Designing a minibinder against a bacterial four-helix bundle

The target is a bacterial four-helix bundle protein, or possibly one domain of it. The site is a helical surface that includes Gln74, the stretch from Ile100 to Glu122, and the stretch from the mid-130s to Asn150, and it mixes acidic, polar and hydrophobic side chains.

Target sequence: MSERERLGEGARGRGGERAKERRGEGAKKGCEIVEKIRTNKELRVYQLSFEAGMSIYRLSKSFPKEEMYSLTDQIRRSSRSASGNIAEAFRKRKYTKSFISKLTDAEGEAAETQVWLDYALECGYIDKTDHSVLYDKYDHILSMIVNMSNNPSNCTI

The binder has 65 residues and three helices, and begins as: QSSEEEALEEIARRAFRRLYGRYKRNGGNDPELMEKIFRQMRRILRRVGLPELLPAFVEEFFKLA

Computed backbone of the complex, before any changes:
């Protein structure tokens, strides 16, 4: 369920309104969180992506065994790679081009996970409720990644 | 089956739209990103059993870009 916060704002380019008012456009919640976090474990977009990946893992345990080396493997790989690429981006945040490149990789993996969620729904392995919950969670992750990619100066040190 | 194939093709088209959106959001002029997207699209099409659709998606990508 996407609430208004998915639309968020907030920034480092502060005209003293880091508090909330004047944020740079792409300096939404993700960038503010990054500013306060020194490791990938404390980065909020990383935390959300890790939680989503665990949800994928738990959900995919019920997929048919025939899918173990196909759909199950694919959705687990892409969801985990999204988290891994976010962590790598955070480690490279001083190098803007590398930072954006790894965020773009994470964006691609998150989008791919949504493809596999669509496939799982079509195959009848998950119901519409589980699909919507995880799909919307990845939409939120994607939005945060895109904002960080478009405003890298707000997320770097 | 024809109905199953249509569903798989629709999944592939939704994937294409998401990946093209990724390209556009990142400025729409990044050859390295474009190449990553084509490789990703190829992987997806192979996994859903429709690898022959890749040329059409590549052609559409360049029309939109």
């Amino acid at each position: 369920m996407s609430e208004r916060e998915r639309l968020g704002e907030g920034a480092r380019g502060r005209g003293g309104e880091r508090a909330k008012e004047r944020r740079g456009e792409g300096a939404k919640k993700g960038c503010e969180i990054v500013e306060k976090i020194r490791t990938n474990k404390e980065l909020r977009v990383y935390q959300l992506s890790f939680e989503a990946g665990m949800s994928i893992y738990r959900l995919s345990k019920s997929f048919p065994k025939e899918e173990m080396y196909s759909l199950t493997d694919q959705i687990r790989r892409s969801s985990r790679s999204a988290s891994g690429n976010i962590a790598e981006a955070f480690r490279k945040r001083k190098y803007t081009k590398s930072f954006i490149s790894k965020l773009t990789d994470a964006e691609g993996e998150a989008a791919e996970t949504q493809v596999w969620l669509d496939y799982a729904l079509e195959c009848g392995y998950i119901d519409k409720t589980d699909h919507s919950v995880l799909y919307d969670k990845y939409d939120h992750i994607l939005s945060m990644i895109v904002n960080m990619s478009n405003n890298p100066s707000n997320c770097t040190i | 089956q024809s109905s199953e194939e249509e569903a798989l093709e629709e999944i592939a088209r939704r994937a294409f739209r998401r990946l093209y959106g990724r390209y556009k959001r990142n400025g729409g002029n990044d050859p390295e990103l474009m190449e990553k997207i084509f490789r990703q699209m190829r992987r997806i099409l192979r996994r859903v059993g429709l690898p022959e659709l890749l040329p059409a998606f590549v052609e559409e990508f360049f029309k939109l870009a």

Nothing here is measured: every structure is computed, and each edit's effect is inferred from how a model rates the predicted interface. Each mutant is compared with the baseline, the best design so far. The starting design has no reliable predicted placement on the target.

The first mutant, K36R in binder helix 2, is less likely to bind, by the model. The edit keeps the positive charge but replaces an amine with a broader guanidinium group. Neither version docks convincingly, so no contact explains the difference, and Lys36 stays.

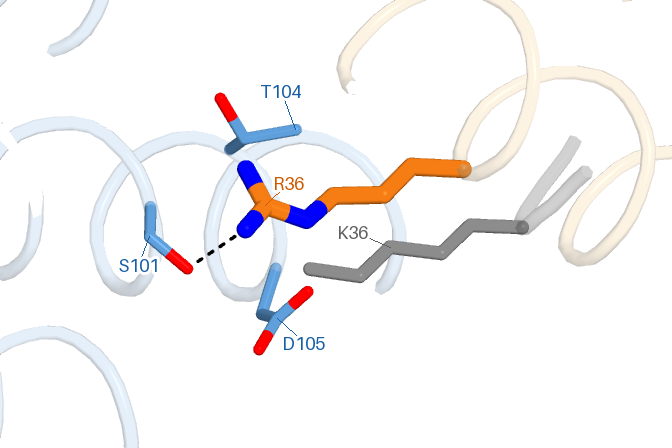
K36R near target Ser101, Thr104 and Asp105, with the old side chain in gray, the new one in orange and target residues in blue. Throughout, dashed lines are the polar contacts of just the one model drawn; only those that persist from model to model count as bonds in the text.

With E10R in helix 1, predicted binding is about unchanged. Reversing this one charge leaves the binder without a settled position, and the edit is not kept.

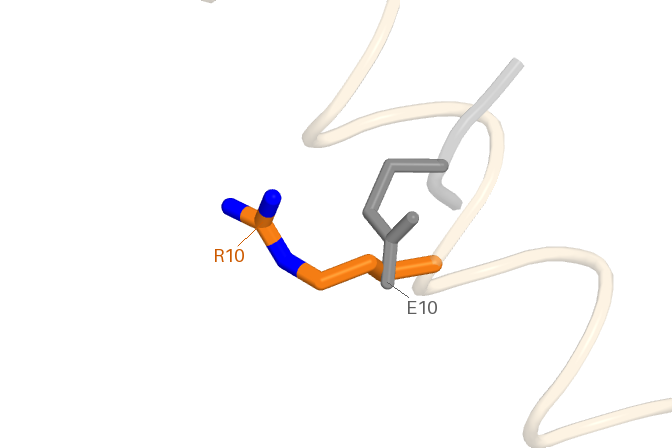
E10R, with no target residue close enough to be drawn.

A7Y, L8F and R18E together come out behind in the prediction. They add two aromatic rings to helix 1 and turn a positive side chain negative. With no trustworthy complex to inspect, we cannot tell which matters.

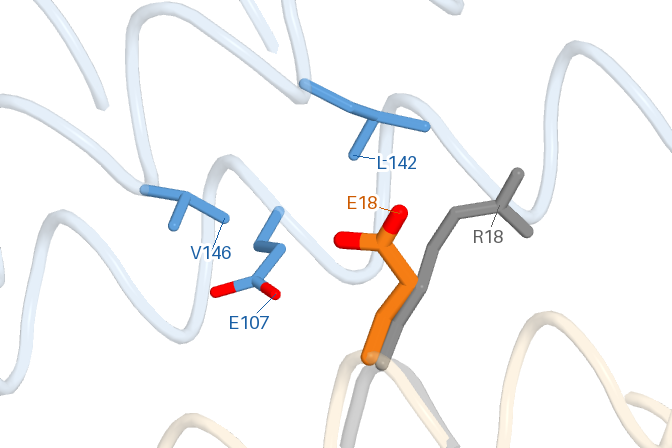
R18E with target Glu107, Leu142 and Val146, the old binder laid onto the new pose.

I11V, R47K and F57Y, one edit in each helix, give a predicted loss. All are conservative: a methyl group removed, one cation exchanged for another, a hydroxyl added. The placement remains uncertain, and the starting design remains the baseline.

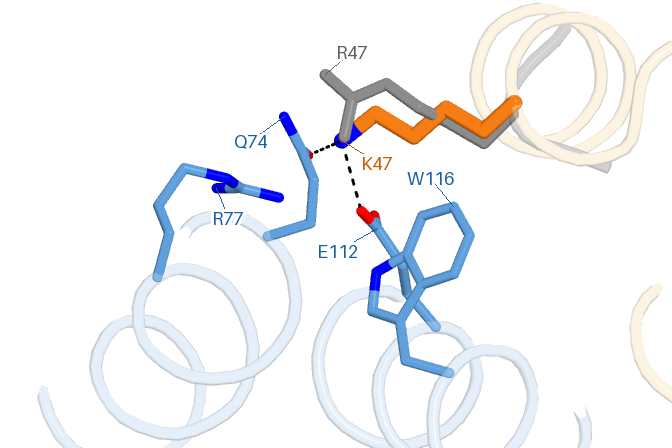
R47K with target Gln74, Arg77, Glu112 and Trp116, the old binder laid onto the new pose.

For I11V, A15M and R25M, all in helix 1, predicted binding is weaker. Methionine offers a flexible hydrophobic chain, but the mutant finds no definite place on the target, so the structure suggests no cause.

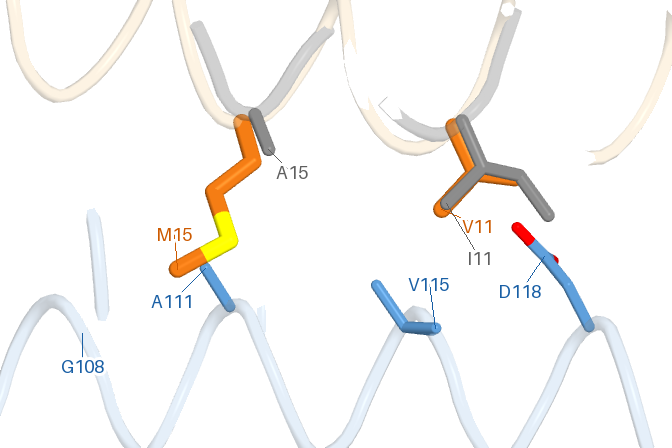
I11V and A15M with target Gly108, Ala111, Val115 and Asp118, the old binder laid onto the new pose.

The helix 2 mutant L33F, Q40I and I44E is less likely to bind, by the model. It enlarges one hydrophobic residue, makes a polar position hydrophobic and makes a hydrophobic position acidic. Again there are no dependable contacts to interpret.

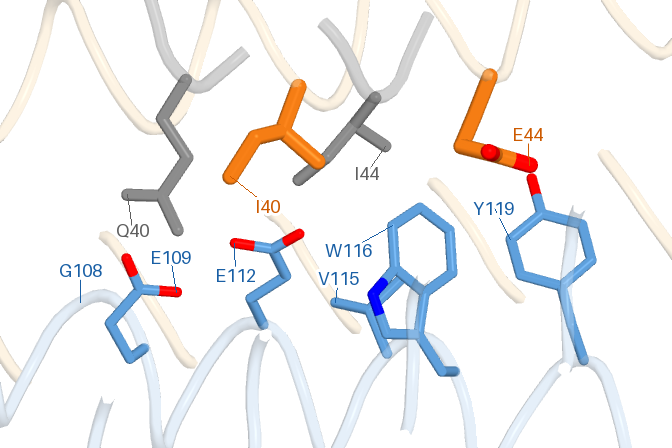
Q40I and I44E with target Gly108, Glu112, Val115, Trp116 and Tyr119.

E4R, near the start of helix 1, comes out ahead in the prediction and becomes the baseline. The binder now has a definite pose, with helices 1 and 2 against the site. Its Arg4 only grazes target Glu122, which hardly accounts for the gain. Replacing an acid with a base may ease the approach to an acidic surface, although E10R alone had no such effect.

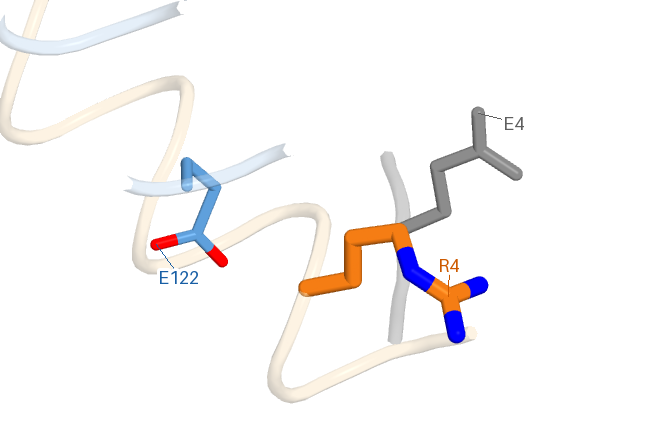
E4R with target Glu122.

R18M and R25M in helix 1 bring a large predicted loss. In the baseline, binder Arg18 lies against target Ala111 and Leu142, hydrogen-bonds to Gln114 and forms a salt bridge with Asp139. Binder Arg25 pairs with target Glu107 and rests on Val146. Methionine can imitate the hydrocarbon stem of arginine but not its charged tip, and the mutant no longer docks reliably. Lost charge pairing is a plausible cause, though the two edits cannot be separated.

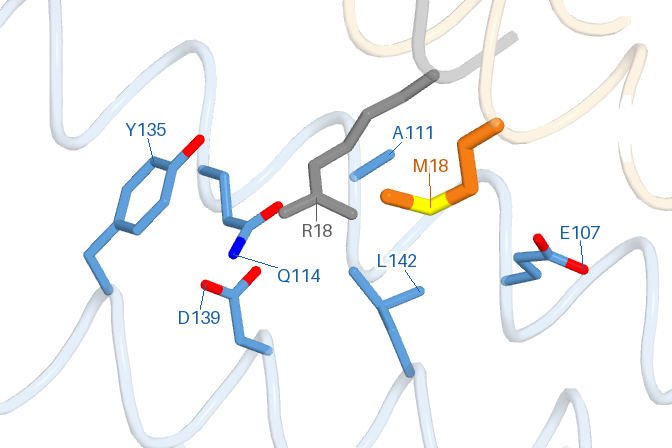
R18M with target Glu107, Ala111, Gln114, Tyr135, Asp139 and Leu142.

With R22W in helix 1, predicted binding is much weaker. Binder Arg22 lies across target Thr104, Glu107 and Gly108, donates a hydrogen bond to the Thr104 backbone and forms a salt bridge with Asp105. Tryptophan cannot make that salt bridge, and the pose becomes uncertain. This baseline seems to rely on the arginine's polar contacts, or to leave no good fit for a rigid ring.

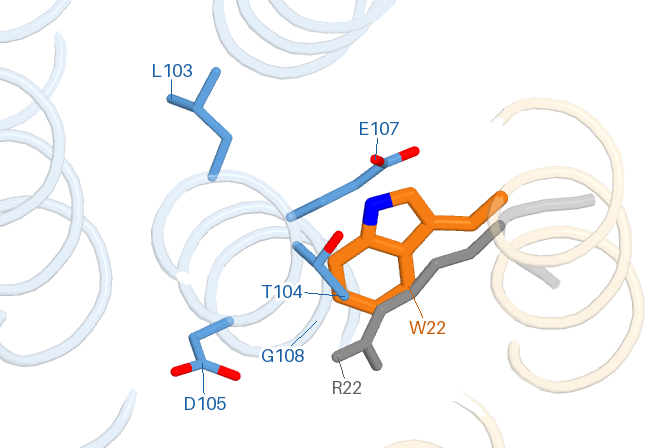
R22W with target Leu103, Thr104, Asp105, Glu107 and Gly108.

A7Y and N26F, at opposite ends of helix 1, come out far behind in the prediction. Binder Ala7 sits against target Glu122, while binder Asn26 only brushes target Ile100 and Thr104. With both rings in place, the model cannot settle on a complex. Crowding where a small alanine already touches the target is one possible reason, but either edit could be responsible.

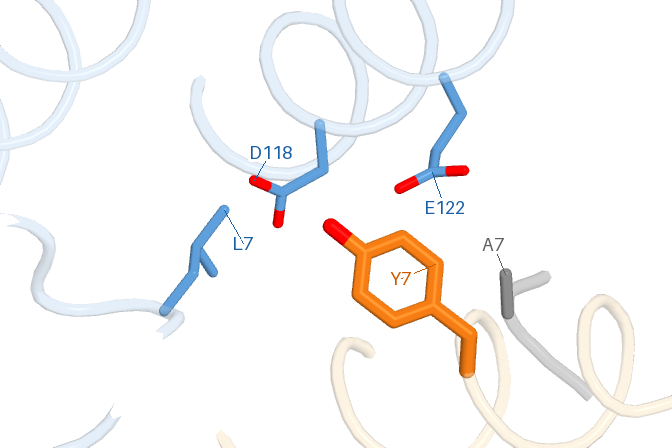
A7Y with target Leu7, Asp118 and Glu122.

R14K in helix 1 and R43L in helix 2 make the binder less likely to bind, by the model. In the baseline, its Arg14 forms a salt bridge with target Asp118, and its Arg43 with target Glu112. Lysine keeps the charge with a shorter reach, and leucine removes it. The defined pose disappears, perhaps because one or both pairings help to hold it.

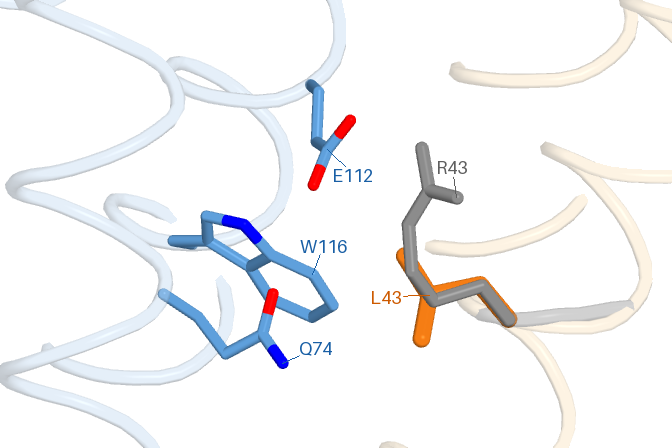
R43L with target Gln74, Glu112 and Trp116.

Combining I11V, R22W and R47K gives a large predicted loss. Binder Ile11 had rested on target Asp118. Binder Arg47, in helix 2, had lain against target Ser70, Trp116 and Tyr119, with a backbone hydrogen bond to Tyr119. No reliable pose remains. Since R22W alone is similarly costly on this baseline, we learn little about the other two edits.

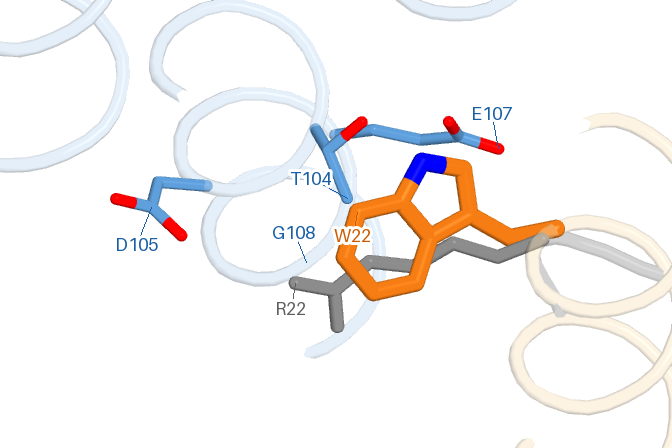
R22W with target Thr104, Asp105, Glu107 and Gly108, the mutant laid onto the earlier design's pose.

With E10R, R18I and N26R, all in helix 1, predicted binding is much stronger, and this mutant becomes the baseline. Binder Glu10 had no stable partner, whereas Arg10 forms a salt bridge with target Glu122. Binder Ile18 gives up the arginine's polar bonds and nestles against target Ala111, Gln114, Val115 and Tyr135, a largely nonpolar patch suited to a branched hydrocarbon. Binder Arg26 reaches further than asparagine, hydrogen-bonding to target Thr104 and Ser149 and pairing with Glu107.

The neighbors adjust too. Binder Ile11 moves from target Asp118 to Tyr119 and Glu122, and binder Arg22 loses its salt bridge to target Asp105. A hydrophobic center flanked by charge pairs is a reasonable explanation for the gain, but no single edit can claim it. Notice that E10R, neutral on the starting design, now has a partner, and that position 18 need not be arginine.

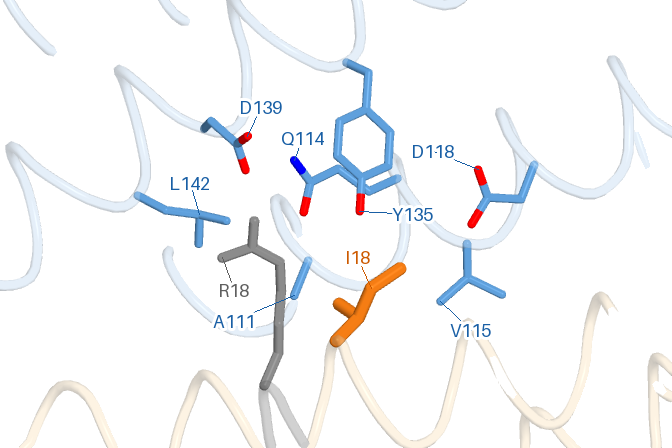
R18I with target Ala111, Gln114, Val115, Tyr135, Asp139 and Leu142.

I11E comes out far behind in the prediction. Binder Ile11 fits against target Tyr119 and Glu122. The glutamate still touches Tyr119, but it brings its negative charge close to target Asp118, and binder Arg14 stops packing against that aspartate. Because this is a single edit, the inference is fairly direct: an acid in this packed position probably repels the target's acid and disturbs the residues around it.

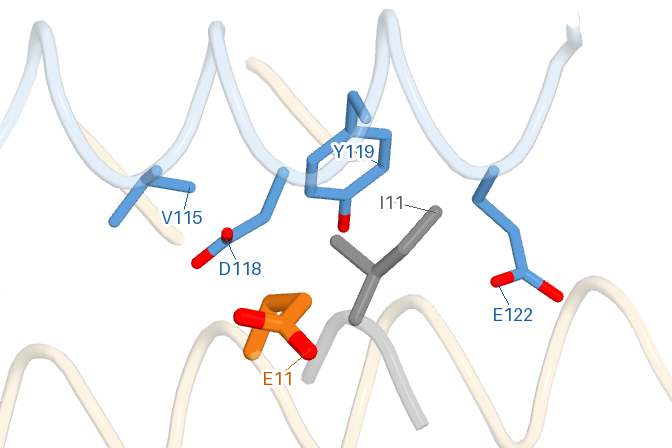
I11E with target Val115, Asp118, Tyr119 and Glu122.

For K36Q and R43H in helix 2, the predicted loss is large. Binder Lys36 forms a salt bridge with target Asp105. Binder Arg43 forms one with target Glu112, though it also sits near the like charge of target Arg77. Glutamine is neutral and histidine mostly so, and the mutant has no dependable placement. Any relief from repulsion appears to be outweighed by giving up the charge pairs.

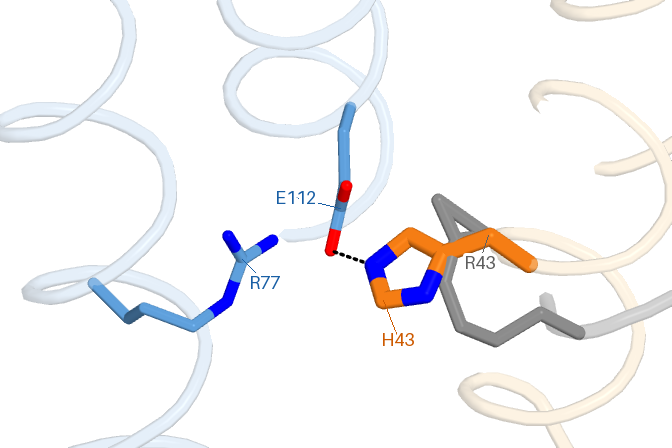
R43H with target Arg77 and Glu112.

I11V and R22W together are more likely to bind, by the model, and both are carried into the baseline. Binder Val11 keeps the isoleucine's contacts with target Tyr119 and Glu122. Binder Arg22 had touched target Glu107, Gly108 and Ala111 and bonded to the Thr104 backbone. Trp22 instead covers target Thr104, Glu107, Gly108 and Leu142 and hydrogen-bonds to Glu107. Glycine, having no side chain, leaves room for a flat ring. Nearby, binder Arg25 leaves target Glu107 and Val146 for a salt bridge with Asp139 and a hydrogen bond to Ser143.

Why should an edit from two unfavorable mutants now belong to a predicted gain? The background has changed. Position 22 had already lost its salt bridge, so there was less to sacrifice, and replacing binder Arg18 with isoleucine may have made room near target Leu142. This is an inference, and the share due to I11V is unknown.

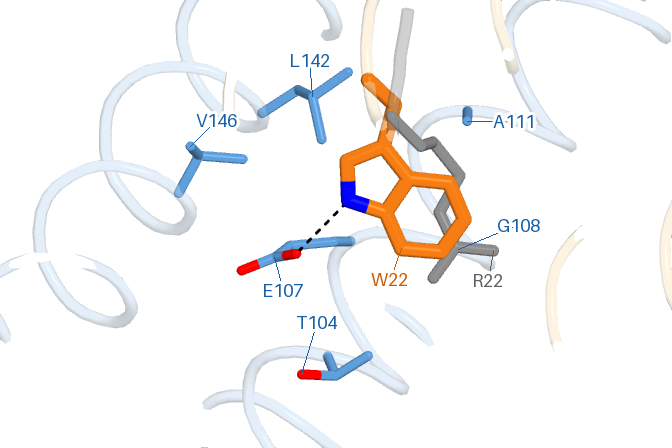
R22W with target Thr104, Glu107, Gly108, Ala111, Leu142 and Val146.

With R10H and R26L, predicted binding is much weaker. Binder Arg10 both leans on target Glu122 and pairs with its charge. Binder Arg26 bonds to target Thr104 and Glu107 while lying against Val146 and Ser149. Leucine could supply packing but neither bond, and histidine is a short, weakly basic substitute. The pose is lost, which suggests that at least one of these charged anchors matters.

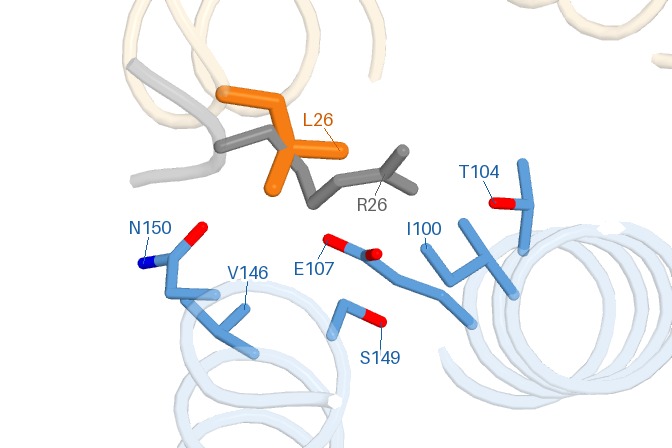
R26L with target Ile100, Thr104, Glu107, Val146, Ser149 and Asn150.

I18E, W22R and K63A make the binder far less likely to bind, by the model. Binder Lys63, in helix 3, has no lasting contact with the target, so suspicion falls on helix 1. There a charge replaces Ile18, which lay on the target patch around Ala111 and Val115, and the Trp22 ring over target Gly108 is removed. The model finds no convincing complex. Since Arg22 served in earlier baselines, the cost of burying an acid at 18 is the likelier cause, though it is not isolated.

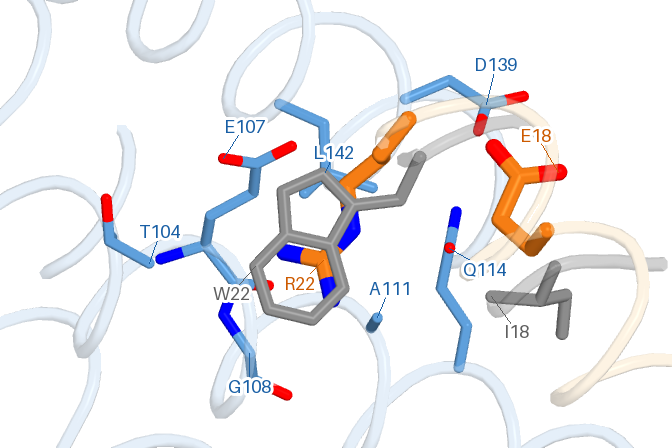
W22R and I18E with target Thr104, Glu107, Gly108, Ala111, Gln114, Asp139 and Leu142.

L8Y in helix 1 gives a large predicted loss. Binder Leu8 rests against target Tyr119, and with tyrosine in its place the binder no longer docks reliably. The longer, rigid side chain with its polar tip may not fit where leucine does, but there are no new contacts to confirm this.

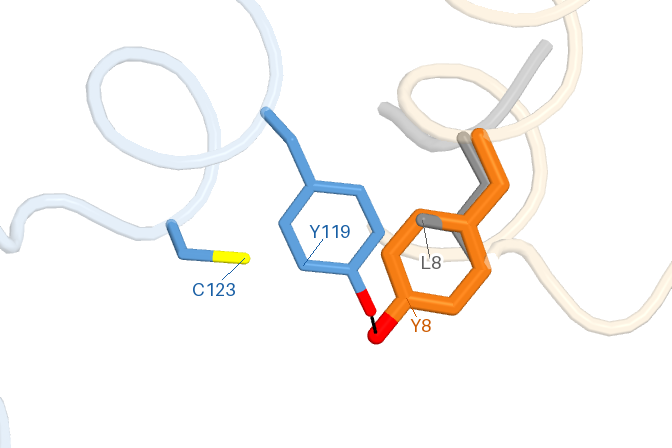
L8Y with target Tyr119 and Cys123.

The best design overall therefore carries E4R, E10R, I11V, R18I, R22W and N26R. It comes out far ahead of the starting design in the prediction, and its interface is modelled with confidence.

Final sequence: QSSREEALERVARRAFRILYGWYKRRGGNDPELMEKIFRQMRRILRRVGLPELLPAFVEEFFKLA

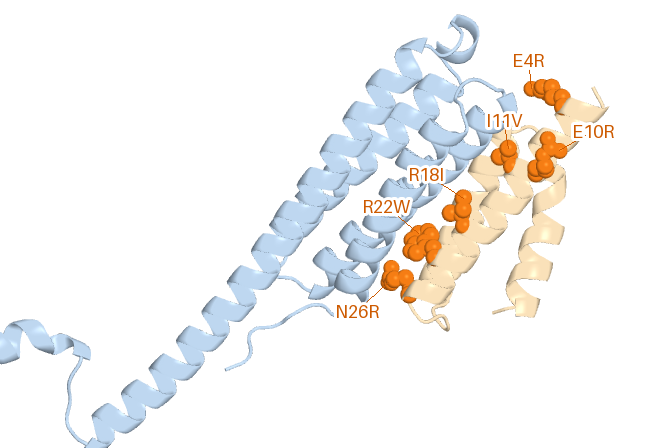
The final complex, with the target in pale blue, the binder in pale orange and side chains that differ from the start as orange spheres.

For this target, the predictions favor a hydrophobic stripe along binder helix 1. Leu8 and Val11 meet target Tyr119, the small Ala7 and Ala15 meet target Glu122 and Val115, and Ile18 covers the target patch of Ala111, Val115 and Tyr135. Trp22 lies over target Gly108 and Leu142, but is favored only in the company of the other helix 1 edits.

Around that stripe, they favor long, positive side chains facing the target's acids: binder Arg10 and Arg14 at Glu122 and Asp118, Arg25 at Asp139, and Arg26 at Glu107. Binder helix 2 supplies a second edge, with Lys36 at target Asp105, Gln40 at Gly108 and Glu112, and Ile44, Arg47 and Val48 around Trp116. Many of these preferences rest on modelled contacts and combined edits rather than on single substitutions.

The predictions most clearly disfavor an acid at binder position 11 and tyrosine at 8. With less certainty, they argue against an acid at 18, a large ring at 7, and removing the positive charges at 10, 26, 36 and 43.